Side-chain replacements in a minibinder against indolepyruvate ferredoxin oxidoreductase

The target is the beta subunit of indolepyruvate ferredoxin oxidoreductase from Eubacteriales.

Target sequence: MGNLEASIVLAGVGGQGTLIAGKLLGILALKLGLDVKVSEVHGMSQRGGSVITYVKIGEEVHSPIIEDGTADYVLAFEEVEAVRWAALLKKEGVMIINNQQIKSLPVLMGQMQYPENIGEALSKSASEGTKIVEIDALDLAMEVGTSKAVNIVMMGALSNYLGVDEQLWREAIEEAFAAKPKTIPGNISAFEKGRKAGA

Starting binder sequence: MELLEIDVSEEVRDDSDESVDVEVGGKKFSVEFYFDPFFARVGYIIRIDLDDEDIKDAEYDPKTKKLYIKVRRRR

In silico complex, binder last:
């Protein structure tokens, strides 16, 4: 029996490492002997444009498509992206939010204002019964020495919900960062910090 | 209908970056397909203008080589 059935959305803006996080989840699923579909869709702007990654894991996965109201987990690497993609989350699903504000191009160009009441907007946008987990993933990443570890901190928080052994996560991190092995200890530390903060 | 289905089997290969032009709402868009050895095994990486008011999302099925674009409904 595959032990994991999950539809996961990673939502952020360019430069936040959602691609690597999606790859990590794909590697994890394959190490579990499960089927997986992973997709990433970029906006046109490298900076400030939306980046969304879909990951579906299960015994048999035919399509990476995640319909509105069907995601088990939405991980928002930036606060406005949490509001933007909240409709994907199923009733009683879990949203994990990095408490970080990264102004989009429309906000920087004066075409939009950055929302000031994210928590209230999110309450109105999210399905009833959703669990909201807020973490300061940038602060935790800086504790291990690099803002580039925000993505792995967010994976640590998610790990509390997937029921996958922590050692398998470490092995998946080692594989995901095999091309830059000097970064592996810091990423493992970032994962552990995220797991503790999201518990 | 909010879902546009496009057969890209003549344009997209499993081993190279490719670009496909599609039409949505009378406007042409480039959809870029990026090759990555891991993602070719389990999925895909595409780039499309998610900030455009006509495009909500896009998805791709590498087994069938069909591109799906979710189009925002307009009045």
């Amino acid at each position: 029996m595959g032990n994991l059935e999950a539809s996961i959305v990673l939502a952020g803006v360019g430069g936040q490492g959602t691609l690597i996080a999606g790859k990590l989840l794909g590697i994890l699923a394959l190490k579990l002997g499960l089927d997986v579909k992973v997709s990433e869709v970029h906006g046109m702007s490298q900076r400030g444009g939306s980046v969304i990654t879909y990951v579906k894991i299960g015994e048999e996965v035919h399509s990476p498509i995640i319909e509105d109201g069907t995601a088990d987990y939405v991980l928002a690497f930036e606060e406005v992206e949490a509001v933007r993609w909240a409709a994907l989350l199923k009733k009683e699903g879990v949203m994990i939010i990095n408490n970080q504000q990264i102004k989009s191009l429309p906000v920087l160009m004066g075409q939009m204002q950055y929302p000031e009441n994210i928590g209230e907007a999110l309450s109105k946008s999210a399905s009833e019964g959703t669990k909201i987990v807020e973490i300061d993933a940038l602060d935790l990443a800086m504790e291990v020495g690099t803002s580039k570890a925000v993505n792995i901190v967010m994976m640590g928080a998610l790990s509390n919900y997937l029921g996958v052994d922590e050692q398998l996560w470490r092995e998946a991190i080692e594989e995901a960062f095999a091309a830059k092995p000097k970064t592996i200890p810091g990423n493992i530390s970032a994962f552990e910090k995220g797991r503790k903060a999201g518990a | 209908m909010e879902l546009l289905e496009i057969d890209v089997s003549e344009e997209v290969r499993d081993d190279s970056d490719e670009s496909v032009d599609v039409e949505v709402g009378g406007k042409k868009f480039s959809v870029e397909f990026y090759f990555d050895p891991f993602f070719a095994r389990v999925g895909y990486i595409i780039r499309i203008d998610l900030d455009d008011e006509d495009i909500k999302d896009a998805e791709y099925d590498p087994k069938t080589k069909k591109l799906y674009i979710k189009v925002r409904r307009r009045r």

All structures and all changes in binding here come from computation, not from experiment.

The first mutant changes binder Phe39 to Met and Glu59 to Tyr. Phe39, in the binder's helix, rests against target Leu19, Lys23 and Val38, while Glu59, on strand 5, touches target Ile65 and hydrogen-bonds to its backbone. Predicted affinity increases, and both replacements are kept. Met39 keeps the old partners and adds target Ser39. Tyr59 lies across target Tyr54, Pro64 and Ile65 and bonds to the backbone of Ile66. A ring probably suits this largely nonpolar patch better than a carboxylate, though either replacement could account for the gain.

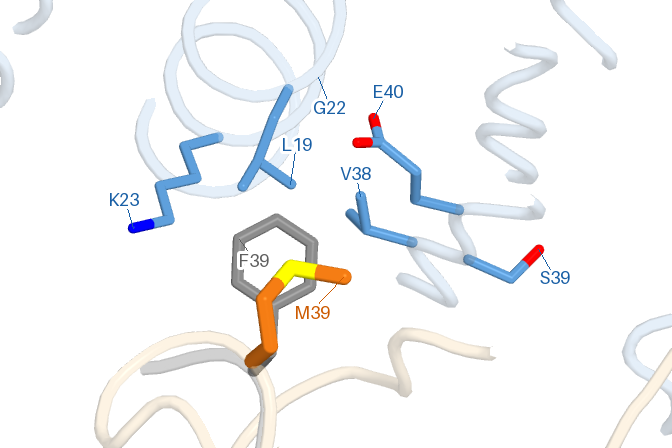
Phe39 to Met, with the old side chain in gray, the new one in orange, and target residues including Leu19, Lys23 and Val38 in blue. In every panel, a dashed line is a polar contact in that particular model; a bond that most other predictions lack is treated as absent in the text.

Next, binder Tyr44 goes to Phe and Leu50 to Gln. Tyr44, on strand 4, pairs its backbone with target Val38 and Glu40 and hydrogen-bonds to Ser39. Leu50, in a loop, touches target Val41 and Gly43. The mutant is far inferior by the score and is dropped. It cannot be placed reliably on the target, so no contacts explain the result, although losing the tyrosine hydroxyl or a nonpolar loop contact could matter.

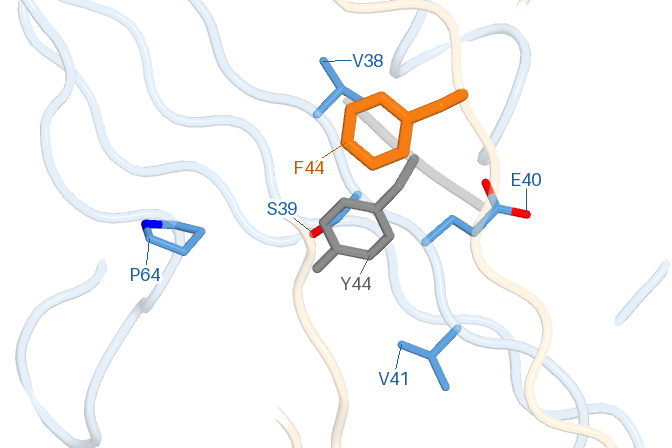
Tyr44 to Phe, near target Val38, Ser39 and Glu40.

The third mutant combines Val42 to Ala with Lys70 to Met. Binder Val42, in the helix, touches target Val36 and Val38 and shares a backbone hydrogen bond with the latter. Binder Lys70, on strand 6, bonds to the backbone of target Ile66. Predicted affinity decreases, so neither is kept. The binder shifts, with Ala42 meeting target Leu30 and Met70 meeting target Ile65. Some contacts form elsewhere, but binder Tyr44 loses its bonds to target Ser39 and Glu40, suggesting a disturbed strand pairing.

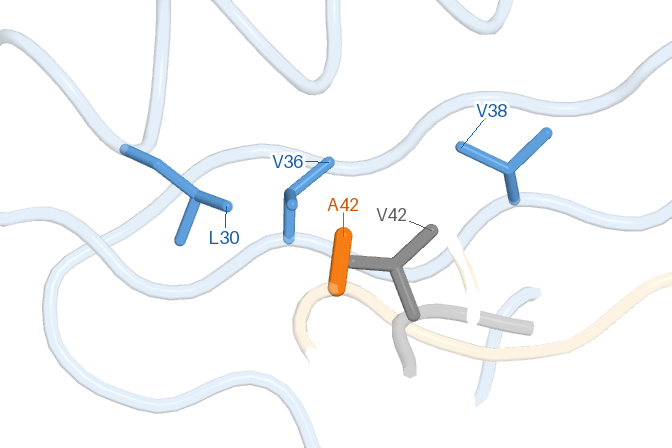
Val42 to Ala, with target Leu30, Val36 and Val38.

Binder Tyr44 to Ala now comes with Leu50 to Thr, removing the ring that meets target Ser39 and the leucine that meets target Val41 and Gly43. By the score this mutant is superior, and it becomes the best design so far. Ala44 retains the backbone pairing, while Thr50 has no lasting contact. Binder Tyr60 gains a backbone hydrogen bond to target Ser39 and binder Asp61 a salt bridge to target Lys37, although bridges to target Arg84 and Asp68 disappear. Perhaps the smaller residue 44 lets strand 5 settle closer, but its effect is not isolated.

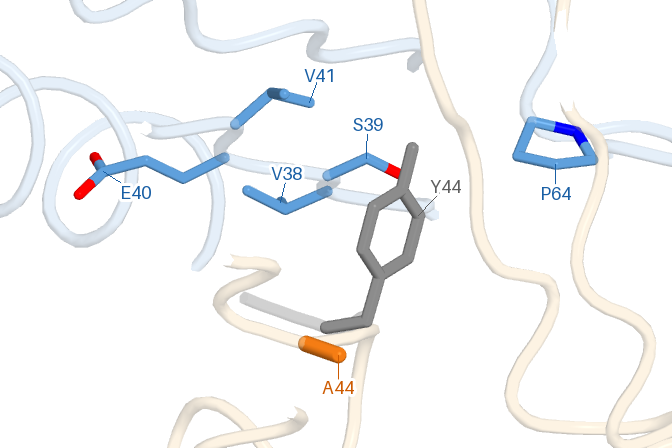
Tyr44 to Ala, beside target Val38, Ser39, Glu40 and Pro64.

The fifth mutant takes binder Ala44 to Ile and Lys63 to Ser. Ala44 holds target Val38 and Glu40 through its backbone, and the loop residue Lys63 only grazes target Lys37. Predicted affinity decreases sharply, and the pair is discarded. No dependable bound arrangement emerges, so crowding of the paired strands by the branched isoleucine remains a guess.

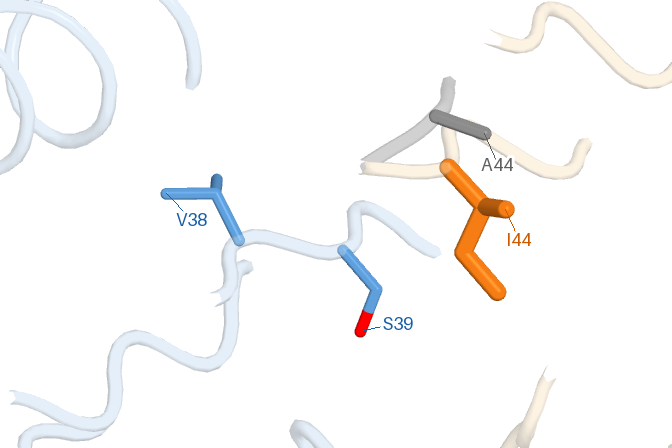
Ala44 to Ile, next to target Val38 and Ser39.

Another mutant pairs binder Ile48 to Thr with Tyr59 to Phe. Ile48, on strand 4, makes backbone hydrogen bonds with target His42 and Met44, and Tyr59 covers target Tyr54, Pro64 and Ile65. The score rates it far inferior to the best design so far, which stands. The modelled complex is too uncertain to show whether the more polar residue 48 or the missing hydroxyl at 59 is responsible.

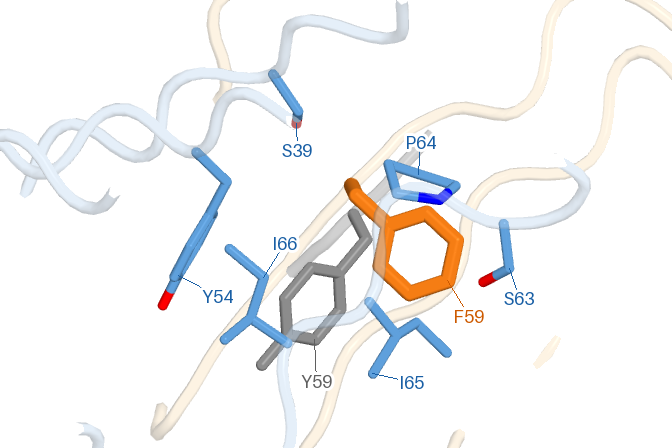
Tyr59 to Phe, among target Tyr54, Pro64, Ile65 and Ile66.

Then binder Asp57 goes to Val and Tyr68 to Arg. Asp57, on strand 5, touches and hydrogen-bonds to target Tyr54, while Tyr68, on strand 6, lies against target Pro64 and Ile65. A large decrease in predicted affinity follows, and both are rejected. Again the binder finds no convincing position. Removing a hydrogen bond and bringing a charge to a nonpolar patch are both plausible costs.

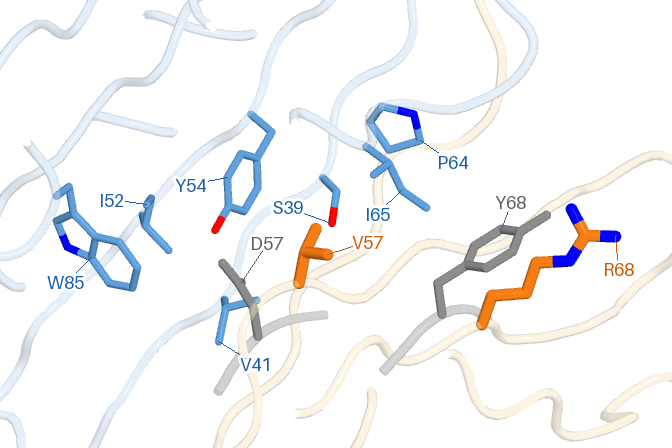
Asp57 to Val and Tyr68 to Arg, with target Tyr54, Pro64 and Ile65.

The eighth mutant has a single replacement, binder Ile45 to Thr, at a strand 4 position that touches target Leu19. Predicted affinity increases, and Thr45 is carried forward. The threonine rests against target Glu40 and hydrogen-bonds to it. It likely helps by keeping the branched shape that strands favor while offering a hydroxyl to the nearby carboxylate.

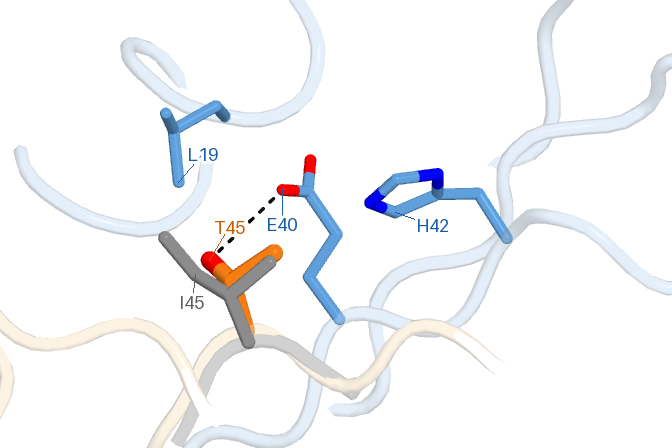
Ile45 to Thr, with target Leu19, Glu40 and His42.

Binder Ala44 to Val is next, together with Asp51 to Arg. Ala44 pairs with target Val38 and Glu40, and Asp51, in a loop, brushes target Ser45 and Gln46. This mutant is inferior by the score and is set aside. Val44 keeps the pairing, and Arg51 finds no stable partner. Backbone bonds from binder Ile48 to target Met44 and from binder Thr50 to target Ser45 are lost, so the cost may lie in a loosened strand end.

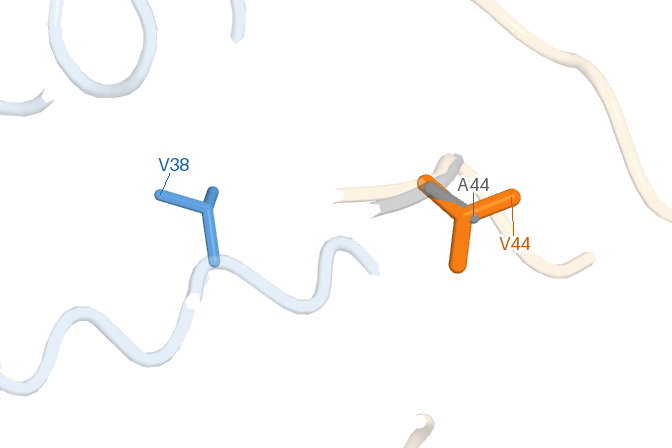
Ala44 to Val, beside target Val38.

The tenth mutant changes binder Leu3 to Phe and returns Tyr59 to Glu. Leu3, on strand 1, touches target Ile65, and Tyr59 spans target Tyr54, Pro64 and Ile65. Predicted affinity decreases greatly, leaving the best design so far unchanged. Phe3 still meets Ile65, and Glu59 reaches the same patch, even bonding to the target backbone at Ile65 and Ile66. Partly burying a charge may cost more than those bonds repay, though contacts with target Leu30, Val41 and Ser45 are also lost and Phe3 may contribute.

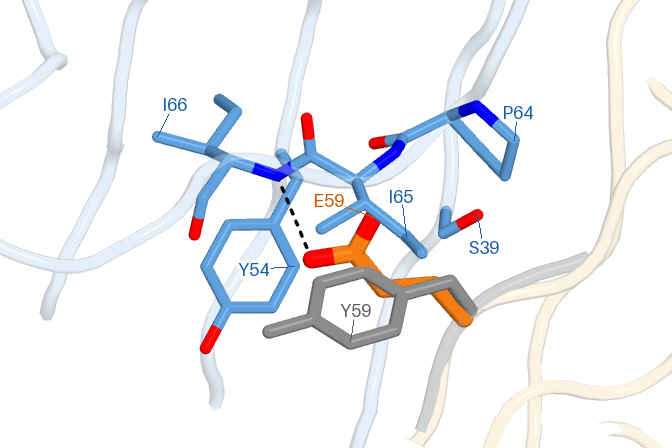
Tyr59 to Glu, facing target Ser39, Tyr54, Pro64, Ile65 and Ile66.

Binder Val42 to Leu is then combined with Asp61 to Leu. Val42 sits among target Leu30, Val36 and Val38, while Asp61, on strand 5, touches target Pro64 and forms the salt bridge with target Lys37. The result is far inferior by the score and is not kept. Leu42 lacks the Leu30 contact, Leu61 retains only Pro64, and binder Tyr59 leaves target Tyr54. The missing salt bridge is a likely cause, possibly along with a poorer fit at 42.

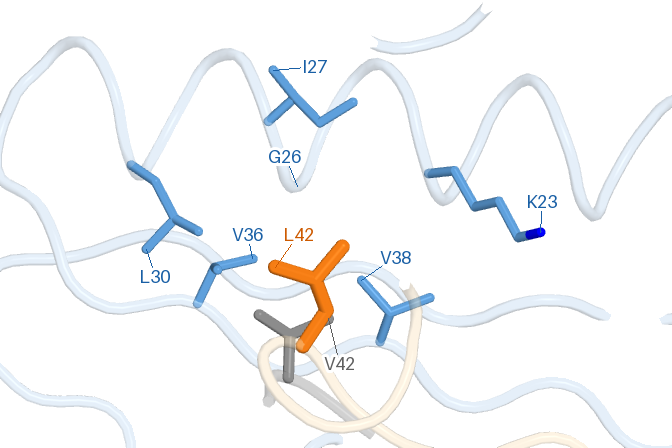
Val42 to Leu, near target Leu30, Val36 and Val38.

In the twelfth mutant, binder Thr50 goes back to Leu and Tyr59 goes to Ile. Thr50 by now bonds through its backbone to target Ser45, and Tyr59 lies on target Tyr54, Pro64 and Ile65. Predicted affinity decreases steeply, so both old residues stay. Ile59 touches the same partners and Leu50 returns to target Val41 and Gly43, but binder Lys56 and Asp57 lose their hold on target Arg47. A rearranged loop or the absent ring could be the reason.

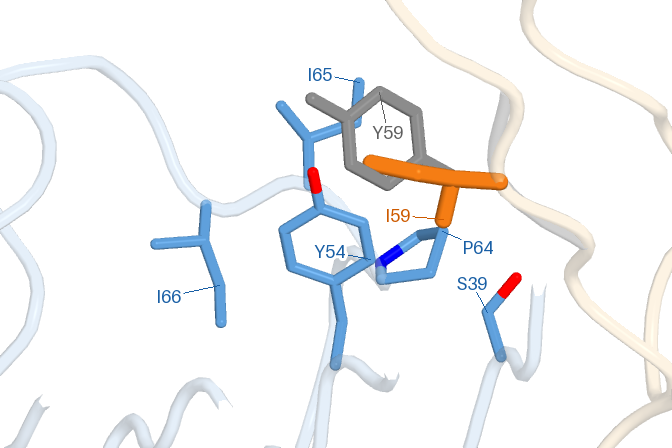
Tyr59 to Ile, against target Tyr54, Pro64 and Ile65.

Strand 4 of the binder next receives Gly43 to Ile and Thr45 to Ile. Gly43 makes only faint contact with target Val38, and Thr45 hydrogen-bonds to target Glu40. By the score the mutant is greatly inferior, and it is dropped. Ile43 presses on Val38, Ile45 returns to target Leu19, and binder Phe38 comes away from target Lys23, Gly26 and Leu30. Reversing the favorable threonine replacement probably explains part of this, and bulk at 43 may displace the binder's helix.

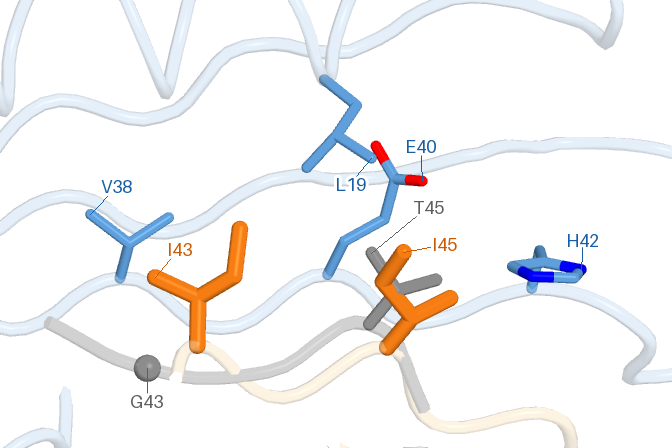
Thr45 to Ile and Gly43 to Ile, with target Leu19, Val38 and Glu40.

The fourteenth mutant takes binder Phe33 to Leu and Lys56 to Arg. Phe33, on strand 3, has no persistent contact with the target, and Lys56, on strand 5, makes a backbone hydrogen bond to target Arg47. It is superior by the score, and both replacements are kept. Leu33 likewise has no regular partner and Arg56 makes the same bond, so the contacts do not explain the gain.

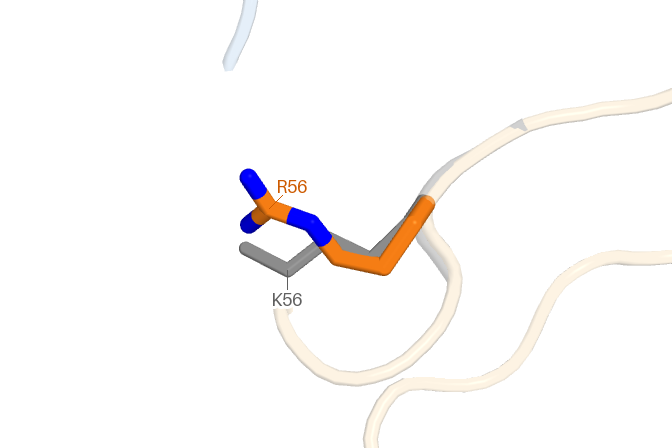
Lys56 to Arg, with no target residue near enough to be drawn.

Binder Asp51 to Leu is tried with Tyr59 to Met. Asp51 skims target Ser45 and Gln46, while Tyr59 covers target Tyr54, Pro64 and Ile65 and bonds to the backbone of Ile66. Predicted affinity decreases, and neither is adopted. Leu51 hardly reaches Ser45, and binder Ile55 loses its bond to Gln46. Met59 covers the patch and target Ser39, but the bond to Ile66 now comes from binder Lys70. A flexible chain may be an imperfect substitute for a rigid ring with a hydroxyl.

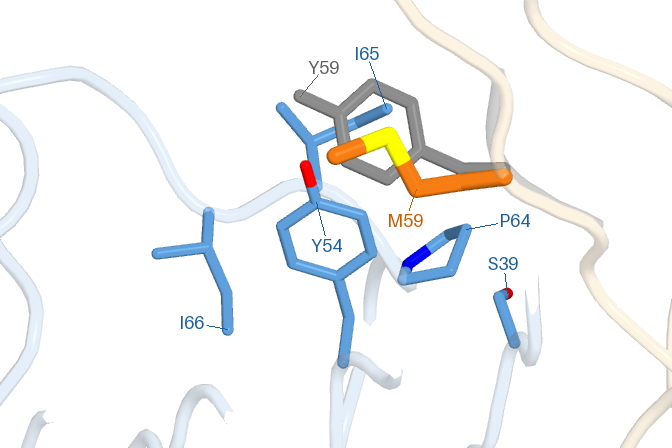
Tyr59 to Met, with target Ser39, Tyr54, Pro64, Ile65 and Ile66.

The best design overall is the fourteenth mutant, far superior to the start by the score. It carries Phe33 to Leu, Phe39 to Met, Tyr44 to Ala, Ile45 to Thr, Leu50 to Thr, Lys56 to Arg and Glu59 to Tyr, and its interface is predicted with confidence.

Final binder sequence: MELLEIDVSEEVRDDSDESVDVEVGGKKFSVELYFDPFMARVGATIRIDTDDEDIRDAYYDPKTKKLYIKVRRRR

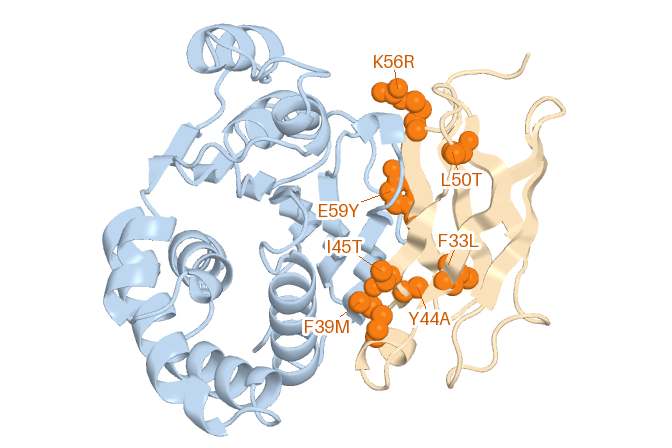
The final complex, with the target in pale blue, the binder in pale orange, and side chains that differ from the start as orange spheres.

The predictions favor a binder whose backbone at 42, 44, 46 and 48 pairs with the target from Val38 to Met44. Along that stretch they prefer small residues at binder positions 43 and 44, and threonine at 45 facing target Glu40, the only replacement tested alone. Nonpolar binder residues Phe38, Met39 and Val42 cover the target helix from Leu19 to Leu30 and the adjacent valines. Binder Tyr59 and Tyr68 cover target Pro64 and Ile65, with Tyr59 also bonding to the target backbone at Ile66. Binder aspartates 36, 57 and 61 meet target Lys23, Arg47 and Lys37, respectively.

The predictions disfavor binders with branched side chains at 43 or 44, alanine or leucine at 42, nonpolar residues at 57 or 61, arginine at 68, or any of the tested substitutes for Tyr59. Each of those warnings rests on paired replacements, so the share due to any one position remains uncertain.